# Shaping a minibinder against a DUF296 protein

A proline on a strand of the target offers a nonpolar ring to pack against and a backbone carbonyl that can accept a hydrogen bond. The target is a DUF296 domain-containing protein from Pseudonocardiaceae, possibly a single domain of it, and the binder is a helical protein of 75 residues. All structures and effects here come from computational prediction, and real binding may differ.

Target sequence: MLVQVERLSRTPDDVTLVTLRTPIGTVSACWAGNLEAAAGEHHVEWELDEEFRWGSNCLPVAVEEPCLRQDEHAVFCRGRLGLTGIEAAQPFAHLELADAVIDLGHVDALPPGMAGAWVEVHLGPEKITIYPYQL

Starting binder: SIKEKIYELADEMGKEKDSEEAYEAYASAGMLYAATGEPLTEEQKKLLKERYGDAVSEEEIEEFVEKVKELIENQ

This is the structural model for those sequences.
């Protein structure tokens, strides 16, 4: 995903938090790249370091459009749920977030037949890490 | 399909309240119920209210889920 990286701040845990302008919304996340080159346009990969549970921080939604949104406590990621190993007892989940694919791991209590469903996951911005890469 | 009927019912009740947030809360609640057939927990109702503001009460969510249950039972 191509994003505009702005405004850097440091958390008490020495993590660099940035503001990301993306095609689908503006959110905060942790920056894993070079601090001196952070400002500006970057192609990024996303990592969500959270345990997701159906009906808690992973909810079905009516709006079938990708979206990134933030309030005072959490980042909300709306996307299409994908499953790998659907015949397995615990399939691996990913979120299709516009042109990005984000691993969710095993979503706890995920009902059967949820592949292709639109969901919204939420987590603190300090649990999101973005990794810049070169094409 | 049941999903389409749930969204139609949520849309009707959201329009009655003149609230897009109510529509979204109802739709999420209906889909949570339809996936498992289990009543929503107090935590789930609270989460929907927090996510979608004060657009719906817990009682209104419960009433909507009962309508979804009837919809599913009547096929």
């Amino acid at each position: 995903m191509l994003v505009q990286v702005e405004r850097l701040s440091r958390t008490p845990d020495d993590v660099t938090l940035v503001t990301l302008r993306t095609p689908i919304g503006t959110v905060s996340a942790c920056w894993a790249g070079n601090l001196e080159a952070a400002a500006g346009e970057h192609h990024v990969e996303w990592e969500l370091d959270e345990e997701f549970r159906w009906g808690s921080n992973c909810l079905p939604v009516a709006v079938e459009e990708p979206c990134l949104r933030q309030d005072e406590h959490a980042v909300f990621c709306r996307g299409r749920l994908g499953l790998t190993g659907i015949e397995a007892a615990q399939p691996f989940a990913h979120l299709e977030l516009a042109d990005a694919v984000i691993d969710l791991g095993h979503v706890d209590a995920l009902p059967p037949g949820m592949a292709g469903a639109w969901v919204e996951v939420h987590l603190g911005p300090e649990k999101i890490t973005i990794y810049p890469y070169q094409l | 399909s049941i999903k389409e009927k749930i969204y139609e019912l949520a849309d009707e009740m959201g329009k009655e309240k003149d609230s897009e947030e109510a529509y979204e809360a109802y739709a999420s609640a209906g889909m949570l119920y339809a996936a498992t057939g289990e009543p929503l927990t107090e935590e789930q109702k609270k989460l929907l209210k927090e996510r979608y503001g004060d657009a719906v009460s817990e009682e209104e969510i419960e009433e909507f889920v009962e309508k979804v249950k009837e919809l599913i039972e009547n096929q």

Each variant is built from, and compared with, the best design so far, called the template. Mutations are always in the binder.

## 1. Leu32Arg/Leu47Glu

Leu32, on binder helix 2, packs against the target's Leu59 and Pro60, while Leu47, on helix 3, rests on the target's Ser56. What happens when both become charged?

The variant is predicted to impair binding, and no reliable pose emerges. Burying charge against a largely nonpolar patch is probably costly, though either mutation could be responsible.

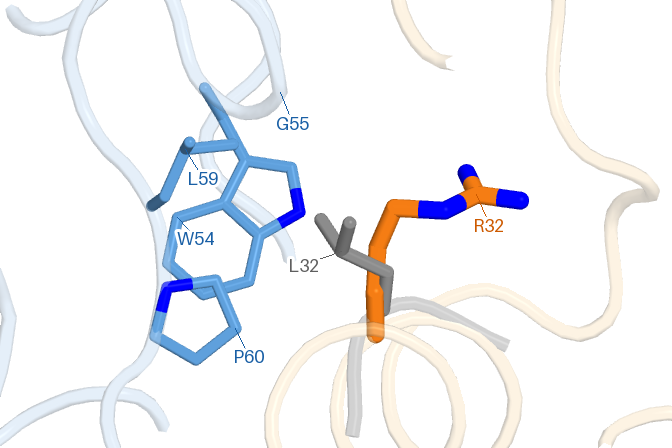
Leu32Arg, overlaid on the template's pose near Trp54, Gly55, Leu59 and Pro60, with the old side chain gray, the new one orange and target residues blue. Only one of the repeated predictions is pictured each time, with dashes for its possible hydrogen bonds; the text counts only contacts that most of the models share.

## 2. Tyr23Phe

Tyr23, on helix 2, lies against Ala62 in a target loop. What does removing its hydroxyl do?

The change is predicted to improve binding, and this variant becomes the template. Phe23 keeps the Ala62 contact, so a purely nonpolar ring may simply suit alanine's methyl group better.

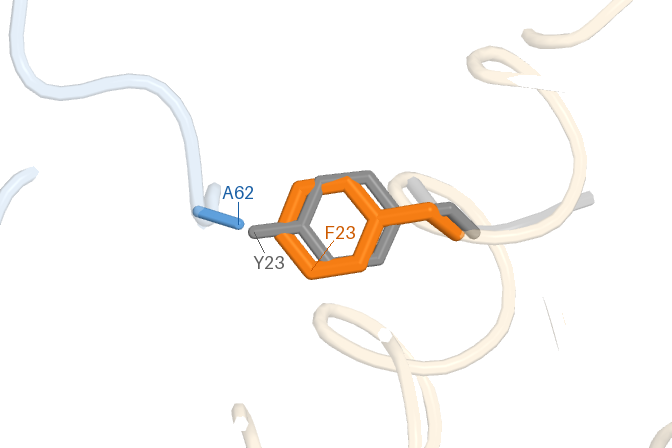
Tyr23Phe beside the target's Ala62.

## 3. Met31Gly

Met31, on helix 2, packs against the target's Pro60. How does the design fare with no side chain here?

It ranks far lower, and the binder cannot be placed with confidence. Glycine gives up the proline packing and tends to destabilize helices, and both may contribute.

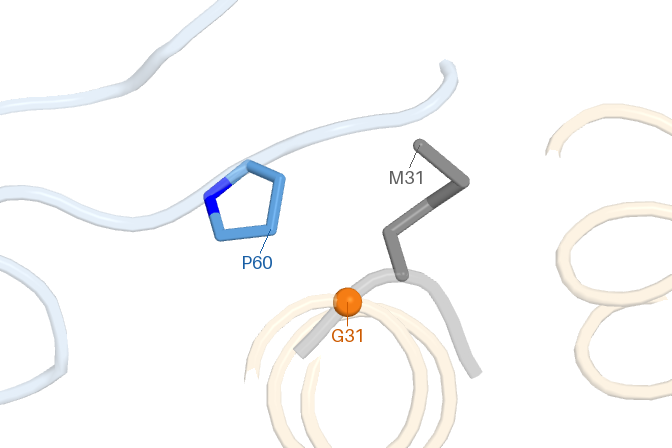
Met31Gly beside the target's Pro60.

## 4. Met31Trp

What if the methionine on the target's Pro60 becomes a bulky tryptophan?

This is predicted to diminish binding. Trp31 still meets Pro60 and also reaches the target's Met114 and Ala117. The extra contacts do not pay off, perhaps because a rigid ring fits less comfortably than a flexible chain.

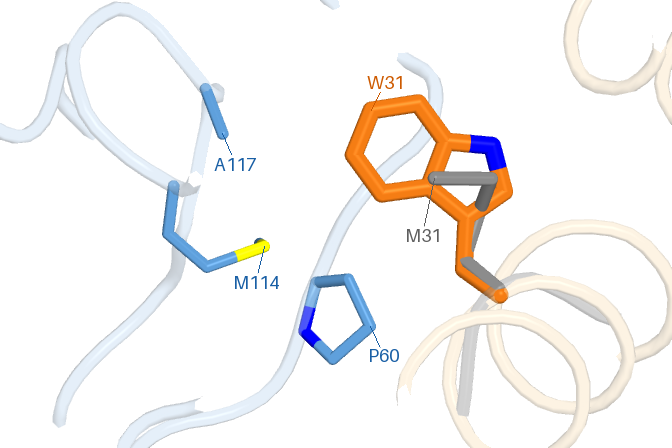
Met31Trp with the target's Pro60, Met114 and Ala117.

## 5. Tyr52Leu

Tyr52, on helix 3, only grazes the target's Val61. What follows from replacing it with leucine?

The mutation is predicted to be strongly deleterious, leaving no dependable pose. So slight a contact hardly explains this; the ring may instead support the binder's own fold.

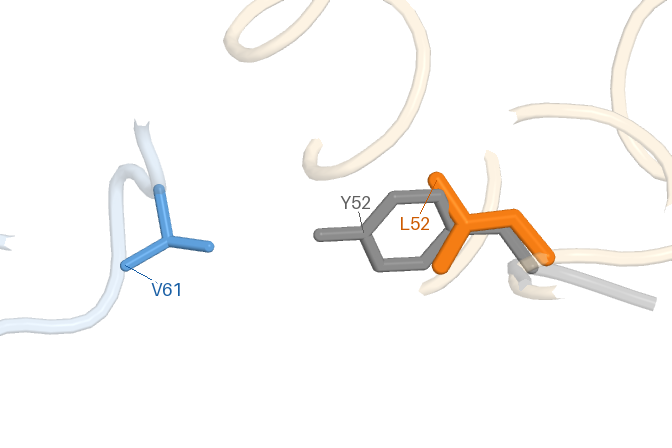
Tyr52Leu, overlaid on the template's pose near the target's Val61.

## 6. Thr36Ser

Thr36, on helix 2, has no lasting contact with the target. Does losing a methyl group here matter?

The variant ranks higher and becomes the template. Ser36 also stays clear of the target, but the binder's Gln44 gains a hydrogen bond to the backbone of the target's Gly55. The smaller residue may let the helices settle a little differently.

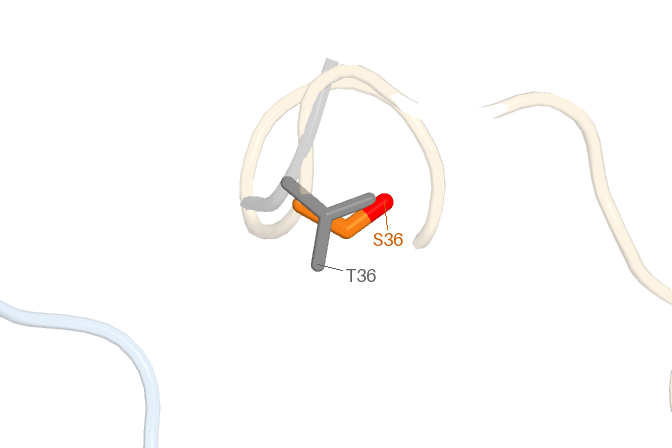
Thr36Ser, with no target residue near enough to be drawn.

## 7. Leu47Phe/Arg51Phe

On helix 3, Leu47 touches the target's Ser56. Arg51 packs against the target's Arg69 and Phe76 and forms a salt bridge with Glu120, though it lies near the like charges of Arg69 and Arg78. How do two phenylalanines compare?

They are predicted to impair binding severely, and the pose becomes uncertain. Any relief from repulsion may be outweighed by losing the salt bridge or by crowding at position 47.

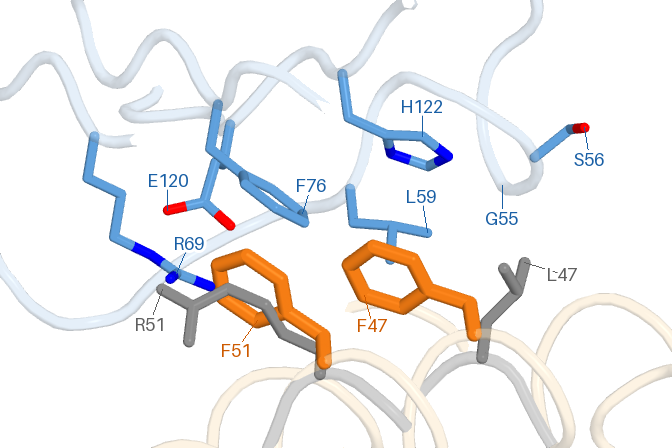
Leu47Phe/Arg51Phe, overlaid on the template's pose near target residues including Ser56, Arg69, Phe76 and Glu120.

## 8. Phe23Ile/Ser28Asp

On helix 2, Phe23 covers the target's Ala62, and Ser28 hydrogen-bonds to the backbone of its Pro60. What do isoleucine and aspartate do in their places?

The pair ranks much lower, with no convincing placement. Aspartate normally cannot donate a hydrogen bond to a carbonyl, and isoleucine lacks the ring's broad face. Either loss could account for the result.

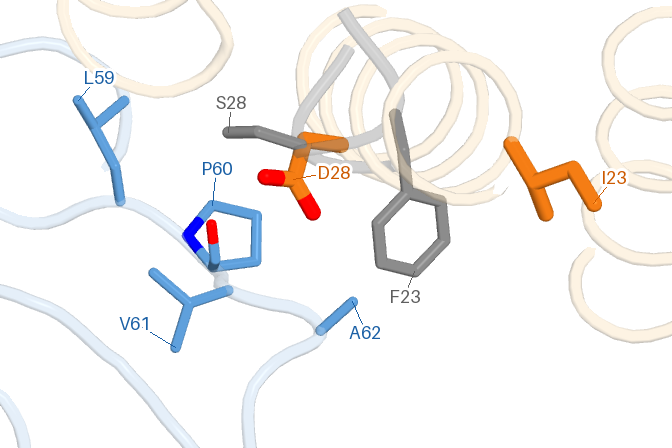
Phe23Ile/Ser28Asp with the target's Leu59, Pro60, Val61 and Ala62.

## 9. Lys3Met

Lys3, on helix 1, forms a salt bridge with the target's Glu64. What is the effect of an uncharged chain of similar length?

It is predicted to diminish binding sharply, and no trustworthy pose remains. Methionine cannot pair with glutamate, which suggests that the salt bridge helps position the binder.

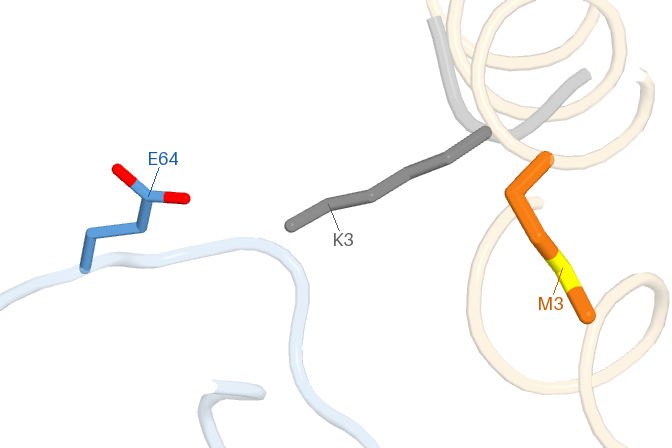
Lys3Met beside the target's Glu64.

## 10. Leu48His

Leu48, on helix 3, brushes the target's Leu59. How does histidine fare here?

The variant ranks far lower and has no well-defined pose. The faint target contact explains little, so leucine's shape and nonpolar character may matter for packing the binder's helices.

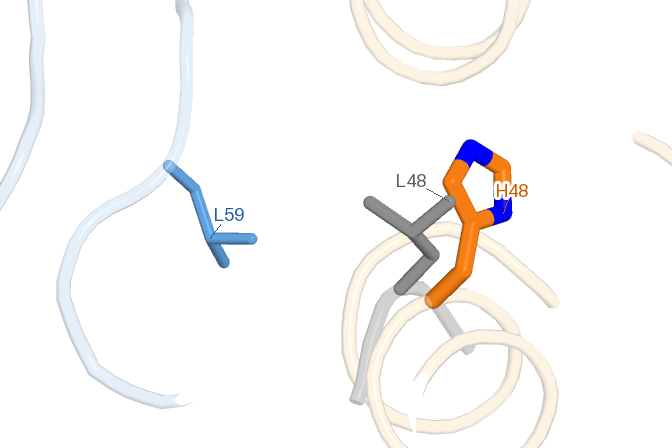
Leu48His beside the target's Leu59.

## 11. Lys3Arg

Lys3 pairs with the target's Glu64. What happens with arginine, which carries the same charge?

The swap is predicted to be highly deleterious. Arg3 makes no persistent contact with the target. Together with the methionine result, this suggests that the salt bridge needs lysine's geometry as well as its charge.

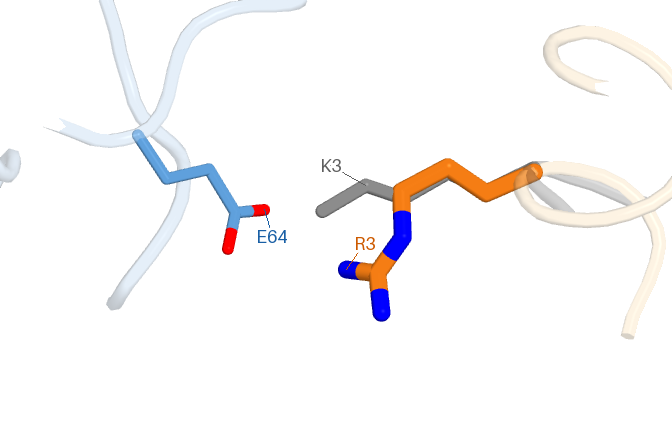
Lys3Arg beside the target's Glu64.

## 12. Gln44Arg

Gln44, on helix 3, hydrogen-bonds to the backbone of the target's Gly55. What does a longer, positively charged side chain do?

It is predicted to impair binding greatly. Arg44 only skims the target's Trp54 and Gly55, and the hydrogen bond is gone. Its large guanidinium group may fit poorly against this loop.

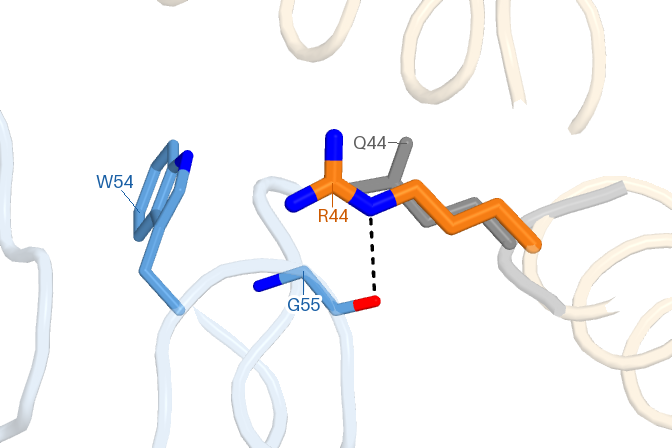
Gln44Arg with the target's Trp54 and Gly55.

## 13. Ala27Tyr/Leu47Val

Ala27, on helix 2, scarcely reaches the target's Ala62, and Leu47 rests on its Ser56. What comes of enlarging the first and shrinking the second?

The combination is predicted to boost binding and becomes the template. Tyr27 packs against the target's Val61 and Ala62, and Val47 touches both Ser56 and Leu59. Better packing apparently outweighs the loss of hydrogen bonds from the binder's Tyr7 and Gln44 to the backbones of Val61 and Gly55, respectively. Neither mutation can be credited alone.

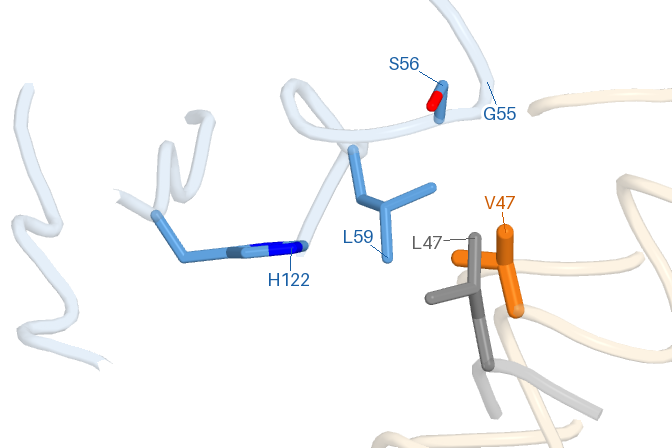
Leu47Val with the target's Gly55, Ser56, Leu59 and His122.

## 14. Tyr27Met

Tyr27 lies across the target's Val61 and Ala62. How does a flexible methionine compare?

The mutation is predicted to be neutral, so the template keeps tyrosine. Met27 holds on to Ala62, while the binder's Met31 picks up Val61. This compensation may be why an aromatic ring is dispensable here.

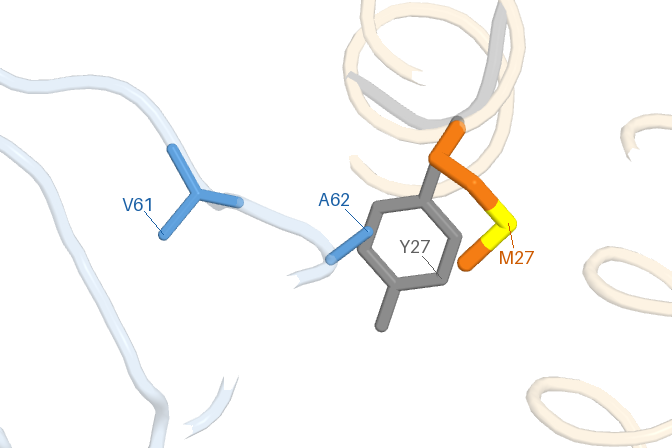
Tyr27Met with the target's Val61 and Ala62.

## 15. Met31Leu

Met31 sits on the target's Pro60. What about leucine, similarly sized and also nonpolar?

The variant ranks much lower. Leu31 still packs against Pro60, so the contacts do not explain the drop. Since glycine and tryptophan also fare worse, methionine's slender, unbranched shape may be what fits.

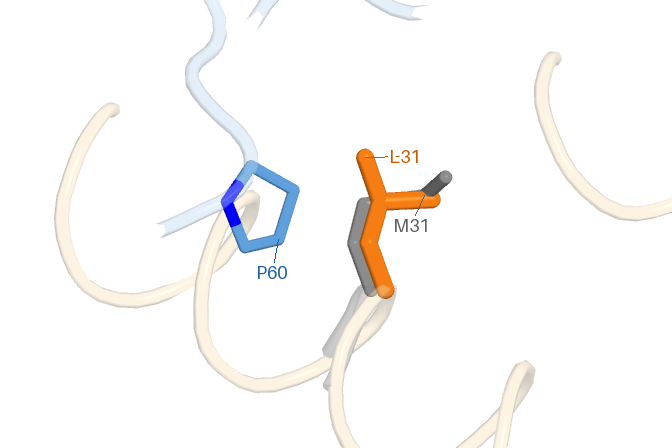
Met31Leu beside the target's Pro60.

## 16. Tyr27Arg/Val47Phe

Tyr27 covers the target's Val61 and Ala62, and Val47 meets its Ser56 and Leu59. What happens with a charge at the first site and a ring at the second?

The pair is predicted to diminish binding drastically, with no credible pose. Arginine may be a poor match for the nonpolar loop residues, or phenylalanine may be too bulky. Both variants containing Phe47 rank far lower, but each carries another mutation.

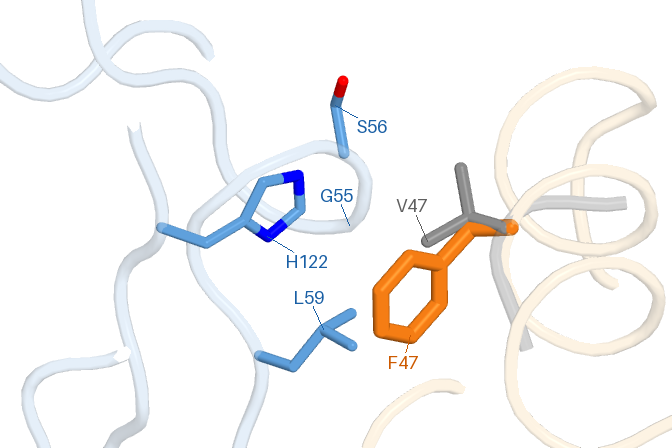
Val47Phe, overlaid on the template's pose near the target's Gly55, Ser56, Leu59 and His122.

## 17. Leu32Ile/Gln44Lys

In the current template, Leu32 packs against the target's Trp54, Leu59 and Pro60, while Gln44 lightly touches its Gly55. What do isoleucine and lysine change?

Together they are predicted to be neutral, and the template stays. Ile32 retains only Pro60, but Lys44 packs against Gly55 and the binder's Arg51 reaches Leu59. These losses and gains may cancel. Positive charge at position 44 seems tolerable here, although arginine was tested in an earlier template.

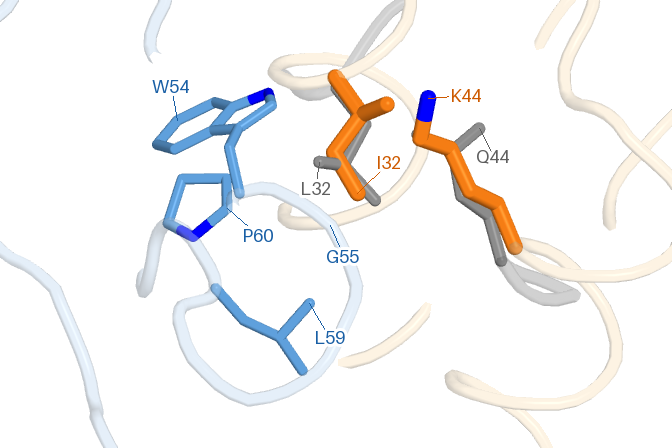
Leu32Ile/Gln44Lys with the target's Trp54, Gly55, Leu59 and Pro60.

## 18. Leu48Trp

Leu48 makes only glancing contact with the target's Leu59. What does a much larger side chain do?

It is predicted to be strongly deleterious. Trp48 has no stable target contact, and its neighbors rearrange. The binder's Met31 reaches the target's Met114, Ala35 meets Trp54, and Arg51 trades Phe76 for Leu59. As with histidine, a ring here may disturb the packing that positions the helices.

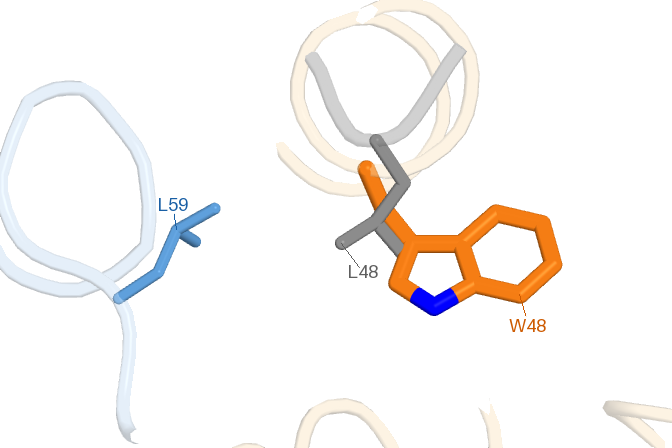
Leu48Trp beside the target's Leu59.

## 19. Glu24Leu/Leu32Tyr

On helix 2, Glu24 now just grazes the target's Val63, and Leu32 nestles against its Trp54, Leu59 and Pro60. How do leucine and tyrosine fare in their places?

The variant ranks far lower, and its placement is unresolved. Tyrosine may overfill the space at position 32, or losing a charged residue at 24 may be costly. The two effects cannot be separated.

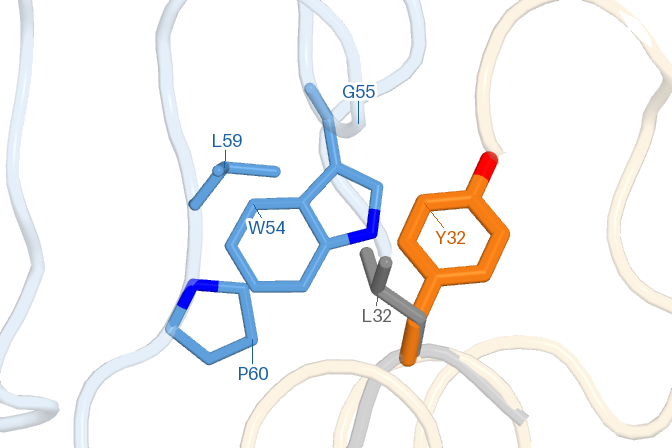
Leu32Tyr, overlaid on the template's pose near the target's Trp54, Gly55, Leu59 and Pro60.

## What the predictions favor

The best design is variant 13, which carries Tyr23Phe/Ala27Tyr/Thr36Ser/Leu47Val. It ranks far higher than the starting binder, and its interface is predicted with confidence.

Final binder: SIKEKIYELADEMGKEKDSEEAFEAYYSAGMLYAASGEPLTEEQKKVLKERYGDAVSEEEIEEFVEKVKELIENQ

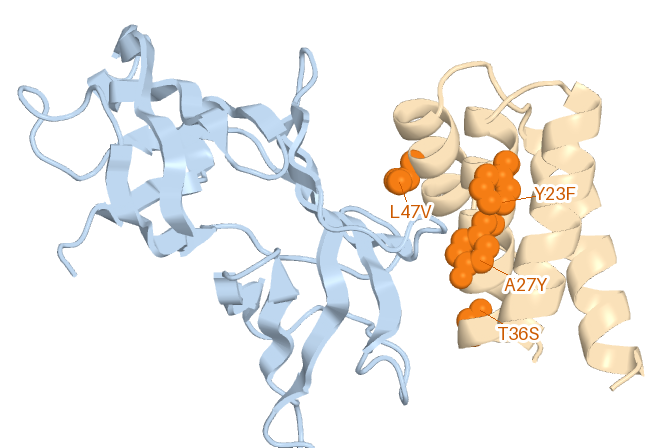
The final complex, with the target pale blue, the binder pale orange and the side chains that differ from the start as orange spheres.

The predictions favor nonpolar packing along the target's Leu59 to Ala62, mostly from binder helix 2. Against Pro60, methionine is the best residue tried at binder position 31, with Leu32 beside it also reaching Trp54 and Leu59. Ala62 is covered by the binder's Tyr7, Phe23 and Tyr27, and methionine serves about as well at 27. The binder's Ala35 meets the target's Pro111, and the compact Val47 fits against Ser56 and Leu59.

The polar contacts to keep run from the binder's Lys3 to Glu64, from Ser28 to the Pro60 backbone, and from Arg51 to Glu120, with Arg51 also packing against Phe76. Lysine at 3 has the clearest support, since the other two are only mutated in pairs. Serine at 36, Leu48 and Tyr52 are also favored despite little or no target contact.

The predictions argue against methionine or arginine at 3, glycine, leucine or tryptophan at 31, arginine at 44, rings at 48 and leucine at 52. More tentatively, because the evidence comes from paired mutations, they discourage charge at 27 and 28, and charged or aromatic side chains at 32 and 47.